Q: The target is the excreted virulence factor EspC (Type VII ESX diderm) from Micromonospora.

Target sequence: MPDFEIQPDSVRATGESLLSGGSSFADQLAAFEQATAAYEGAWGDDTIGTYIGTAYVAVAQWALDCWYTVADEISSAGDDLNVMADAYEQTEKDIASMFDNFGRTLG

Starting minibinder: SPSSPSSLASAIARLLASIQRKQNYFEEVMTLFNAAIAIYLGYKDGNDDDDDEEEERRVLEEVMGLLAEVAEVIEEAQKEDAQ

This is the structural model for those sequences.
């Protein structure tokens, strides 16, 4: 039998999965920064070192762009959650109004 | 606006799948880039008594091959993001 009502545990589990995914990606970015910081200064101005330095800038820029993309996607999911929360709040207000009206007519 | 928790759960699952794909590309890029750095650093450590032009060319070719793979993976990842 399908459950048509919102389950608080299901919403919480979805939110936890989203936070975990975002946190895991942030950890990978931090590890990249630490790993490349250990190599900084190791590539000098010789031919090979110059190519590695150029690639480092490209990789770093791409990593930052990936991070901003993930942040934008998380923000979009947050907007969807806010829209759903607003709908639930309106439904709760409507139900409360029905109970208030019901209590007045039963009196 | 989503009308059900299953619609919201589907949207979040797609987001998490997208994040996982980006993590996979990032891991591949890091593996290749770190390999190139390791080859270069090994060459620099062994270079203090030898100005072997042939060895420098071999290291350059190997490093450039790995960096070309890095560029290819980044290009693939950026193409997927543009969809």
């Amino acid at each position: 039998m399908p459950d048509f009502e919102i389950q608080p545990d299901s919403v919480r589990a979805t939110g936890e999965s989203l936070l975990s995914g975002g946190s895991s990606f942030a950890d990978q970015l931090a590890a990249f920064e630490q790993a490349t910081a250990a190599y900084e200064g190791a590539w000098g101005d010789d031919t090979i070192g110059t190519y590695i330095g150029t690639a480092y800038v490209a990789v770093a820029q791409w990593a930052l762009d990936c991070w901003y993309t993930v942040a934008d996607e998380i923000s979009s999911a947050g907007d969807d959650l806010n829209v759903m929360a607003d709908a639930y709040e309106q439904t709760e207000k409507d139900i409360a109004s029905m109970f208030d009206n019901f209590g007045r007519t039963l009196g | 606006s989503p009308s059900s928790p299953s619609s919201l759960a589907s949207a979040i699952a797609r987001l998490l799948a997208s994040i996982q794909r980006k993590q996979n590309y990032f891991e591949e890029v890091m593996t290749l880039f770190n390999a190139a750095i390791a080859i270069y650093l090994g060459y620099k450590d062994g270079n203090d008594d030898d100005d072997d032009e042939e060895e420098e060319r071999r290291v350059l070719e190997e490093v450039m091959g790995l960096l070309a793979e890095v560029a290819e993976v980044i290009e693939e990842a950026q193409k997927e993001d543009a969809q």

A: All the structures and binding effects here are computed rather than measured, so they may be mistaken.

Q: What does Met30Phe, in the binder's first helix, do?

A: Predicted affinity stays about level, so methionine remains. Met30 rests against target Phe32, whereas phenylalanine meets target Val59, apparently trading one hydrophobic contact for another.

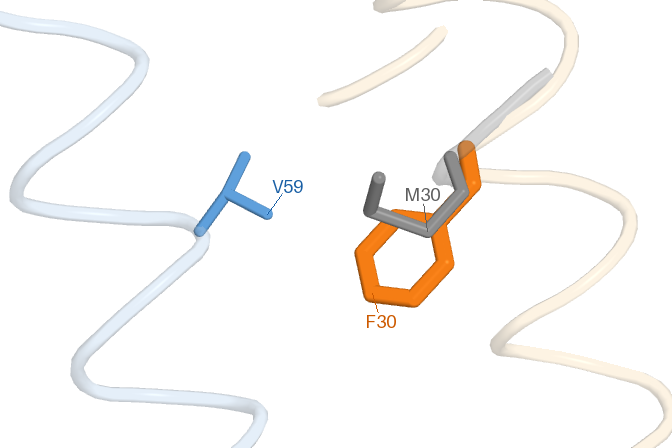
Met30Phe near target Val59, with the old binder laid onto the new pose, the old side chain gray, the new one orange and target residues blue. Here and below, any dashes link polar atoms that lie close in one sampled model; the text follows the consensus of the predictions, so the two can differ.

Q: What about Leu16Tyr, Phe33Leu and Ile37Tyr together, on the same helix?

A: The design ranks about the same, and none is kept. Leu16 grazes target Leu18, while Tyr16 finds no steady partner. Leu33 holds phenylalanine's contacts with target Ala55, Tyr56 and Val59. Position 37 moves from target Tyr39 to Trp43 and Tyr56. Individual gains and losses could be cancelling.

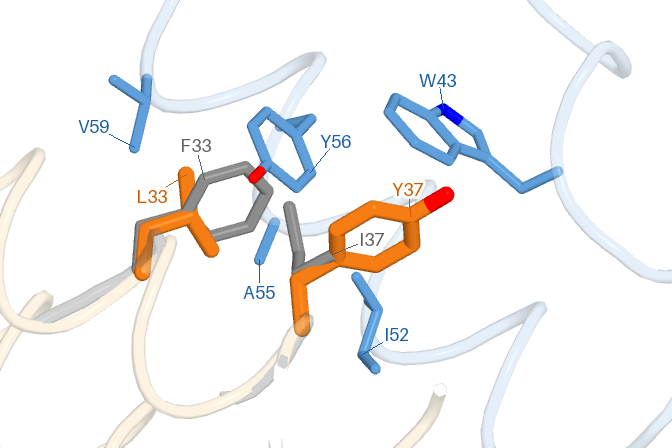
Phe33Leu and Ile37Tyr with target Trp43, Ala55, Tyr56 and Val59, the old binder laid onto the new pose.

Q: And Gln23His, midway along that helix?

A: There is no real predicted change, so glutamine stays. Histidine gives up the contact with target Phe25 and makes no lasting replacement, which suggests that contact contributes little.

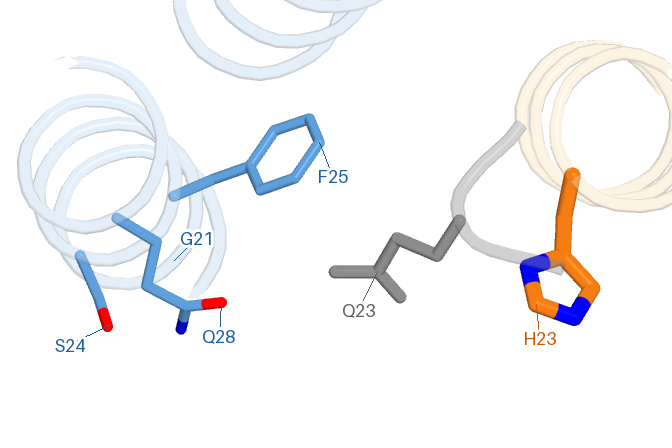
Gln23His near target Ser24, Phe25 and Gln28.

Q: Suppose Gln23His comes with Leu15Phe and Tyr40Gln?

A: Predicted affinity falls sharply, and the set is dropped. The variant cannot be placed reliably, so only the old contacts are known. Leu15 lies against target Leu18 and Glu73. Tyr40 nestles among target Trp43, Asp46, Ile48, Gly49 and Ile52, hydrogen bonding to Asp46 and the Gly44 backbone. Losing that ring is a plausible cause, but this round does not isolate it.

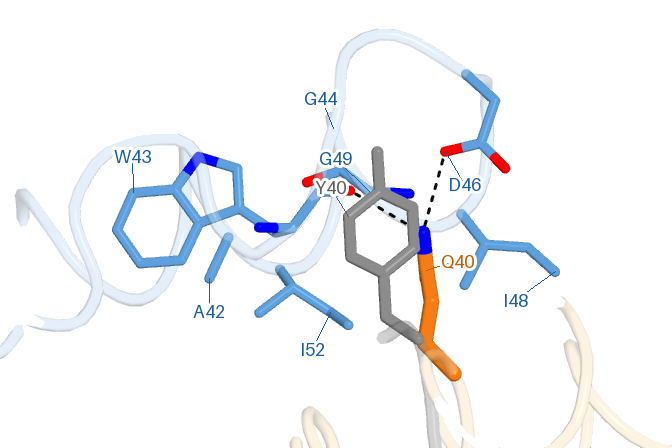
Tyr40Gln with target Trp43, Gly44, Asp46, Ile48 and Ile52.

Q: How do Ile12Arg, Leu15Phe and Met64Ile fare?

A: They rank lower and are discarded. Again there is no trustworthy pose. Arginine puts a charge where Ile12 meets target Thr14 and Leu18, phenylalanine adds bulk at 15, and isoleucine alters the second-helix residue touching target Tyr51. Leu15Phe appears in both losing sets, which makes it suspect without proving it harmful.

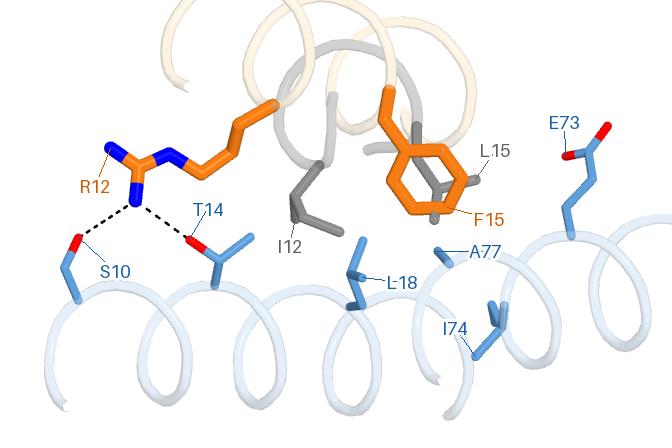
Leu15Phe and Ile12Arg with target Thr14, Leu18 and Glu73.

Q: What happens with Met64Ser alone?

A: It brings a predicted gain and becomes the best design so far. Methionine leans on target Tyr51, which the small serine only brushes. Elsewhere, binder Phe33 trades target Val59 for Ile52, binder Leu60 reaches target Thr47, and binder Tyr40 loses its bond to the target Gly44 backbone. Less bulk may let the neighbours settle better.

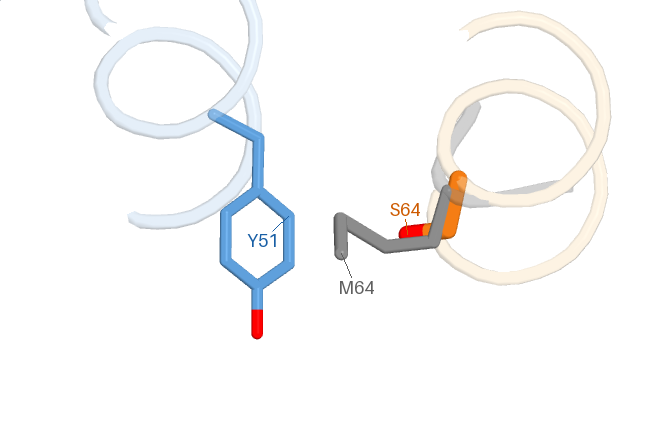
Met64Ser beside target Tyr51.

Q: With Ser64 in place, what does Phe33His do?

A: Predicted affinity falls, so phenylalanine stays. Histidine still touches target Ala55 and Tyr56 but loses Ile52. A smaller, more polar ring probably suits this hydrophobic patch less well.

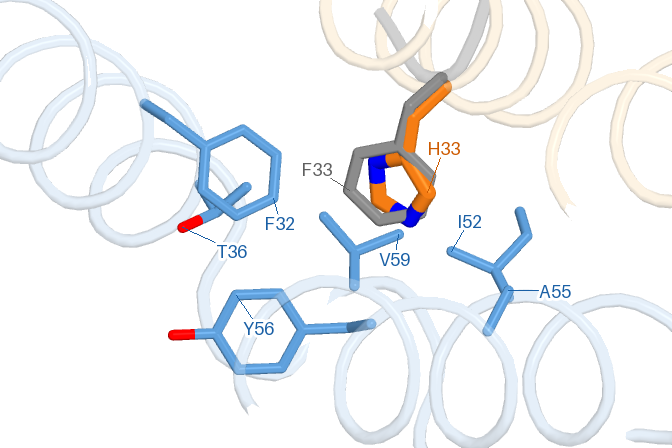
Phe33His with target Ile52, Ala55 and Tyr56.

Q: And Gln23Lys?

A: The ranking hardly moves, and lysine is not adopted. In the best design so far, Gln23 hydrogen bonds to target Ser24 and touches Phe25 and Gln28. Lysine sustains none of this, so even the hydrogen bond seems dispensable.

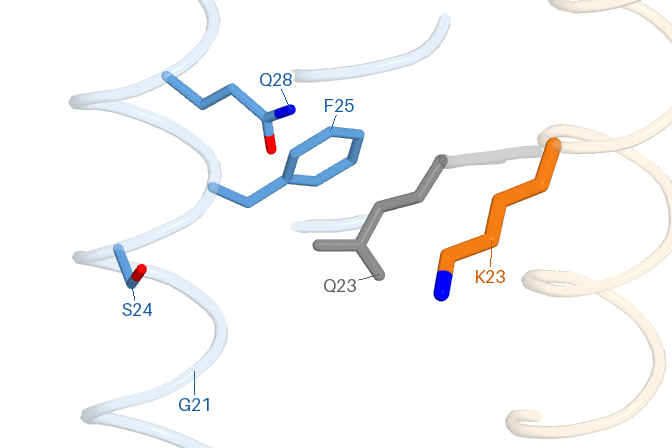
Gln23Lys near target Ser24, Phe25 and Gln28.

Q: What about Leu67Val, in the second helix?

A: Predicted affinity holds steady, and leucine is retained. The shorter valine keeps target Tyr51 and Ala55 but no longer reaches Ile52. Binder Ser64 picks up target Tyr51, perhaps compensating.

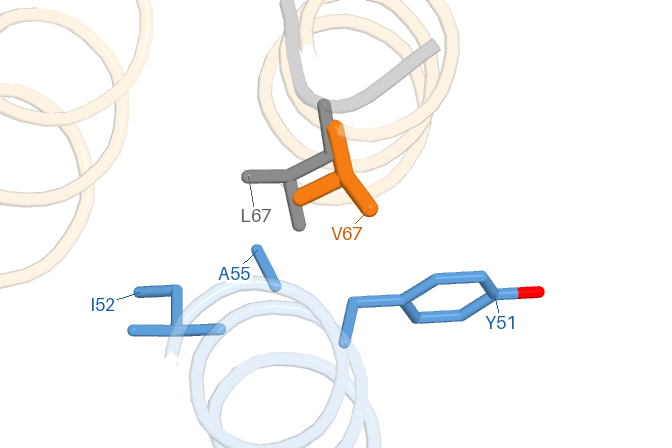
Leu67Val with target Tyr51, Ile52 and Ala55.

Q: How does Gln23Leu compare?

A: It ranks lower and is set aside. Leucine leaves glutamine's partners for target Trp67. Histidine and lysine also shed glutamine's contacts without a penalty, so that alone is an unlikely explanation. Here, binder Pro5 also loses target Met84 and Tyr88, and binder Ile12 loses target Thr14, hinting that the start of the helix is disturbed.

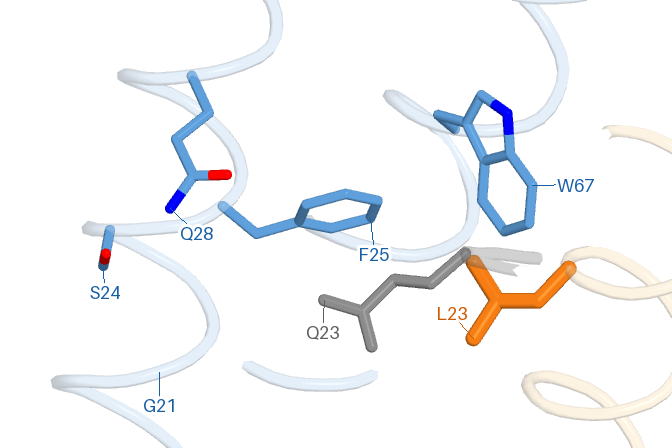
Gln23Leu with target Ser24, Phe25, Gln28 and Trp67.

Q: What comes of Leu16Ile, Tyr40Phe and Val63Ala together?

A: Predicted affinity rises, and all three enter the best design so far. Phe40 lacks tyrosine's hydrogen bonds to target Asp46 and the Ala42 backbone but stays against Trp43, Ile48, Gly49 and Ile52. Binder Ala63 keeps target Ile52 and releases Ile48. Position 16 leaves target Ser17 and Leu18 and only skims Thr14. The pose shifts too, bringing binder Leu8 onto target Ile6 and Tyr88. No single substitution can take the credit from this round.

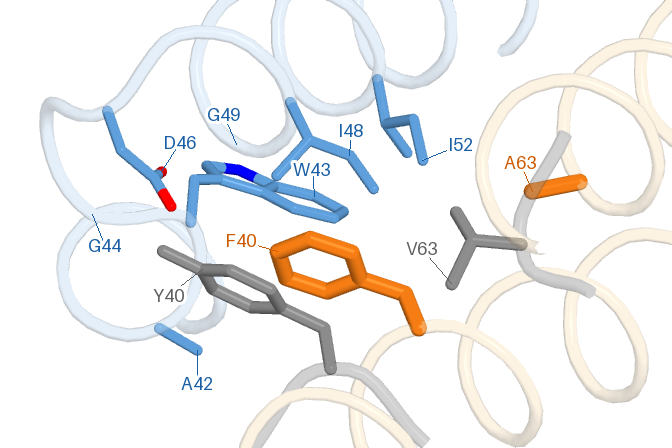
Tyr40Phe and Val63Ala with target Trp43, Asp46, Ile48 and Ile52.

Q: From there, what do Gln23Trp, Phe40Lys and Asp81His do?

A: The predicted loss is large, and none is kept. No dependable pose emerges. Replacing binder Asp81 removes a negative charge near target Glu73, which might be expected to help. However, lysine puts a charge in Phe40's hydrophobic site, and tryptophan adds bulk where Gln23 meets target Phe25. Either could outweigh that benefit.

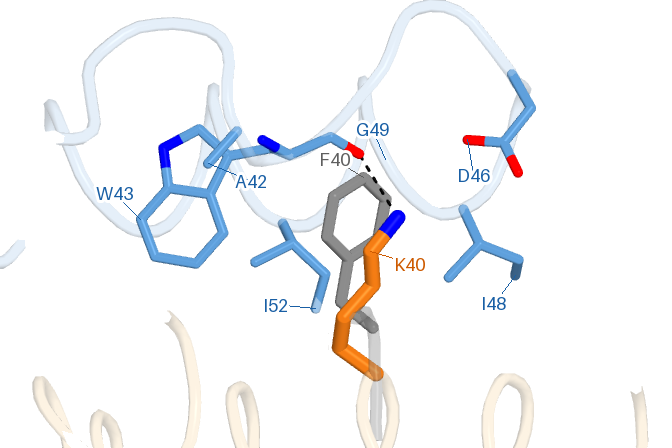
Phe40Lys with target Trp43, Ile48, Gly49 and Ile52.

Q: What about Lys22Gly, in the first helix?

A: It ranks far lower, so lysine stays. Lys22 forms a salt bridge with target Glu73, lies against target Val70 and has a backbone hydrogen bond with Trp67. The variant has no reliable placement. Glycine removes the side chain and tends to destabilize helices, and both effects may matter.

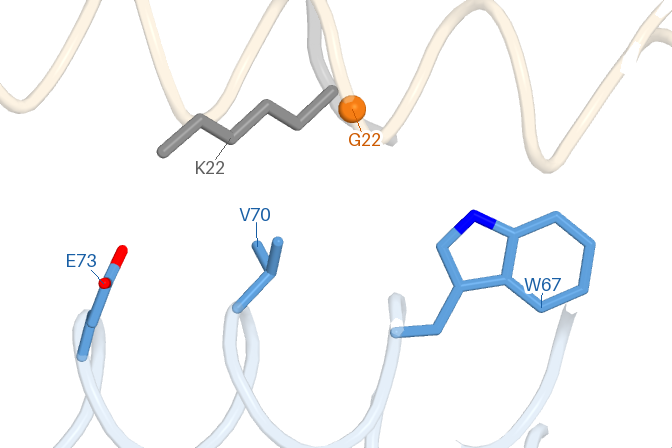
Lys22Gly with target Trp67, Val70 and Glu73.

Q: And Phe40Tyr, restoring the starting residue?

A: Predicted affinity falls steeply, and Phe40 remains. Tyrosine keeps the same packing partners and adds a hydrogen bond to the target Ala42 backbone. Yet the pose shifts, and binder Leu8 loses target Ile6 and Tyr88, although other contacts form. Accommodating the hydroxyl may cost more than the bond returns. This single substitution shows that the predictions prefer phenylalanine in this background.

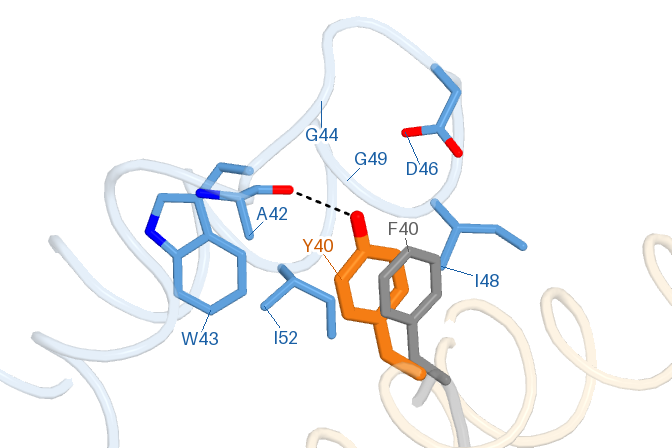
Phe40Tyr with target Ala42, Trp43, Ile48 and Ile52, the old binder laid onto the new pose.

Q: How does Lys22Phe do?

A: It gives a large predicted loss and is dropped. Its pose is uncertain. Phenylalanine offers hydrophobic bulk but cannot pair with target Glu73. Taken with glycine, this suggests that lysine's charge and flexible reach are what count.

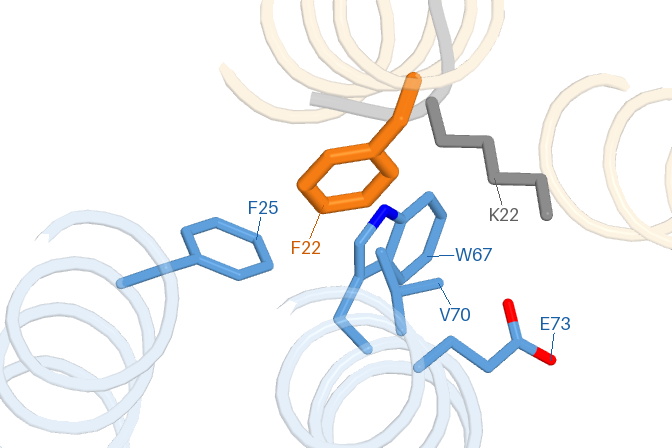
Lys22Phe laid onto the earlier design's pose, with target Phe25, Trp67, Val70 and Glu73.

Q: What about Lys44His, at the end of the first helix?

A: The design ranks much lower, so Lys44 is retained. Lysine makes a salt bridge with Asp46 in a target loop. Histidine is shorter and mostly uncharged, so it probably cannot maintain that pairing, though there is no reliable pose to confirm this.

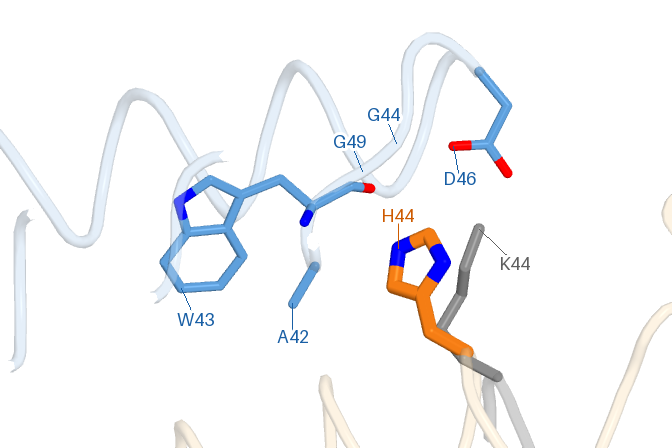
Lys44His laid onto the earlier design's pose, near target Trp43 and Asp46.

Q: And Ala77Val, in the binder's second helix?

A: This ranks higher and becomes the best design so far. Alanine touches target Trp67, while valine reaches both Trp67 and Cys66. The larger hydrophobic side chain plausibly fills spare room, even though binder Tyr25 loses its contact with target Trp67.

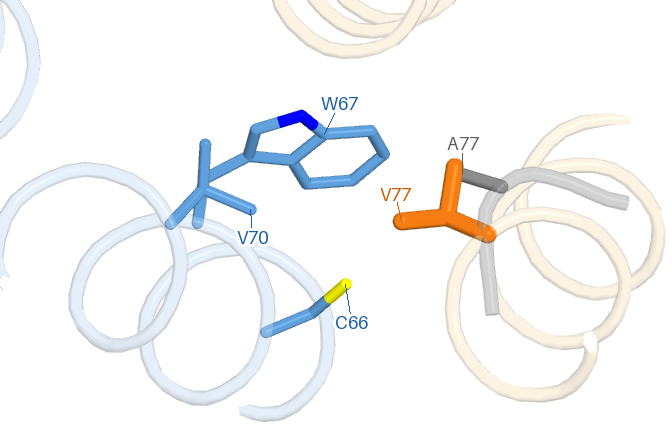
Ala77Val with target Cys66, Trp67 and Val70.

Q: What does Ser6Asn do, near the binder's N terminus?

A: Predicted affinity is essentially unchanged, and serine stays. Ser6 touches target Asp3, whereas asparagine just grazes target Glu5. This peripheral contact seems to matter little.

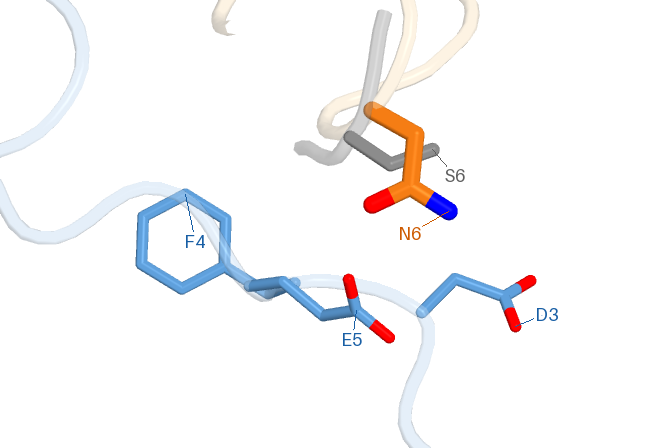
Ser6Asn near target Asp3, Phe4 and Glu5.

Q: What about Ile16Gln, Phe33Trp and Lys44Leu together?

A: Predicted affinity falls a long way, and the set is discarded. Position 16 skims target Thr14 either way. Trp33 keeps target Phe32, Tyr56, Val59 and Ala60, exchanges target Ala63 for Thr36 and hydrogen bonds to Tyr56. Leu44 touches target Trp43 but forfeits the Asp46 salt bridge. That loss would fit the Lys44His result, although the other substitutions may contribute.

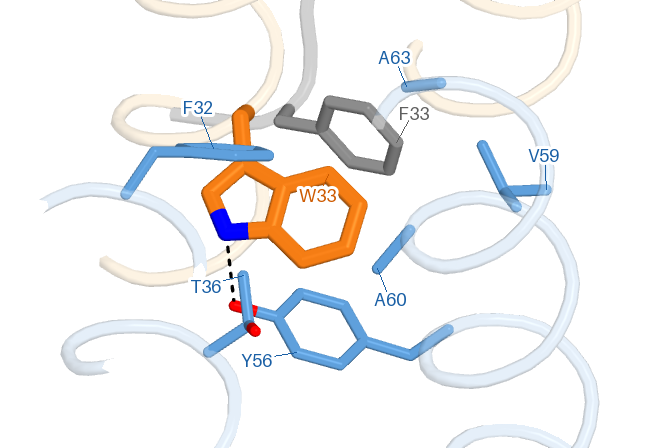
Phe33Trp with target Phe32, Thr36, Tyr56, Val59 and Ala60.

Q: Which design is best overall?

A: The one carrying Leu16Ile, Tyr40Phe, Val63Ala, Met64Ser and Ala77Val. It ranks far higher than the start, and its interface is predicted with confidence.

Final sequence: SPSSPSSLASAIARLIASIQRKQNYFEEVMTLFNAAIAIFLGYKDGNDDDDDEEEERRVLEEASGLLAEVAEVIEEVQKEDAQ

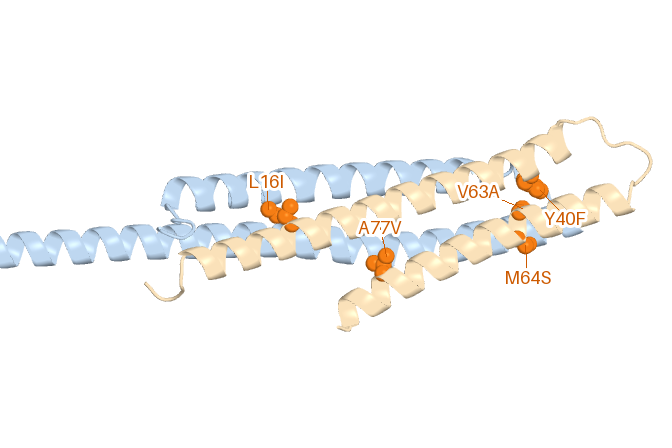
The final complex, with the target pale blue, the binder pale orange and side chains that differ from the start as orange spheres.

Q: So what does this target want from a binder?

A: The predictions favor a long hydrophobic face across two helices, supported by salt bridges. On the first helix, they favor Phe40 against target Trp43, Ile48, Gly49 and Ile52, and a hydrophobic residue such as Phe33 against target Phe32, Tyr56 and Val59. Lysines at binder positions 22 and 44 pair with target Glu73 and Asp46, respectively.

On the second helix, they favor valine at 77 beside target Cys66 and Trp67, and a small serine at 64 near target Tyr51. Binder Ile16 and Ala63 belong to a favorable combination, but their separate worth is unknown.

The predictions argue against replacing either lysine, putting histidine at 33 or leucine at 23, and adding polarity at 40. An extra hydrogen bond is not enough to secure a predicted gain, so each substitution is best judged by how the whole binder sits afterward.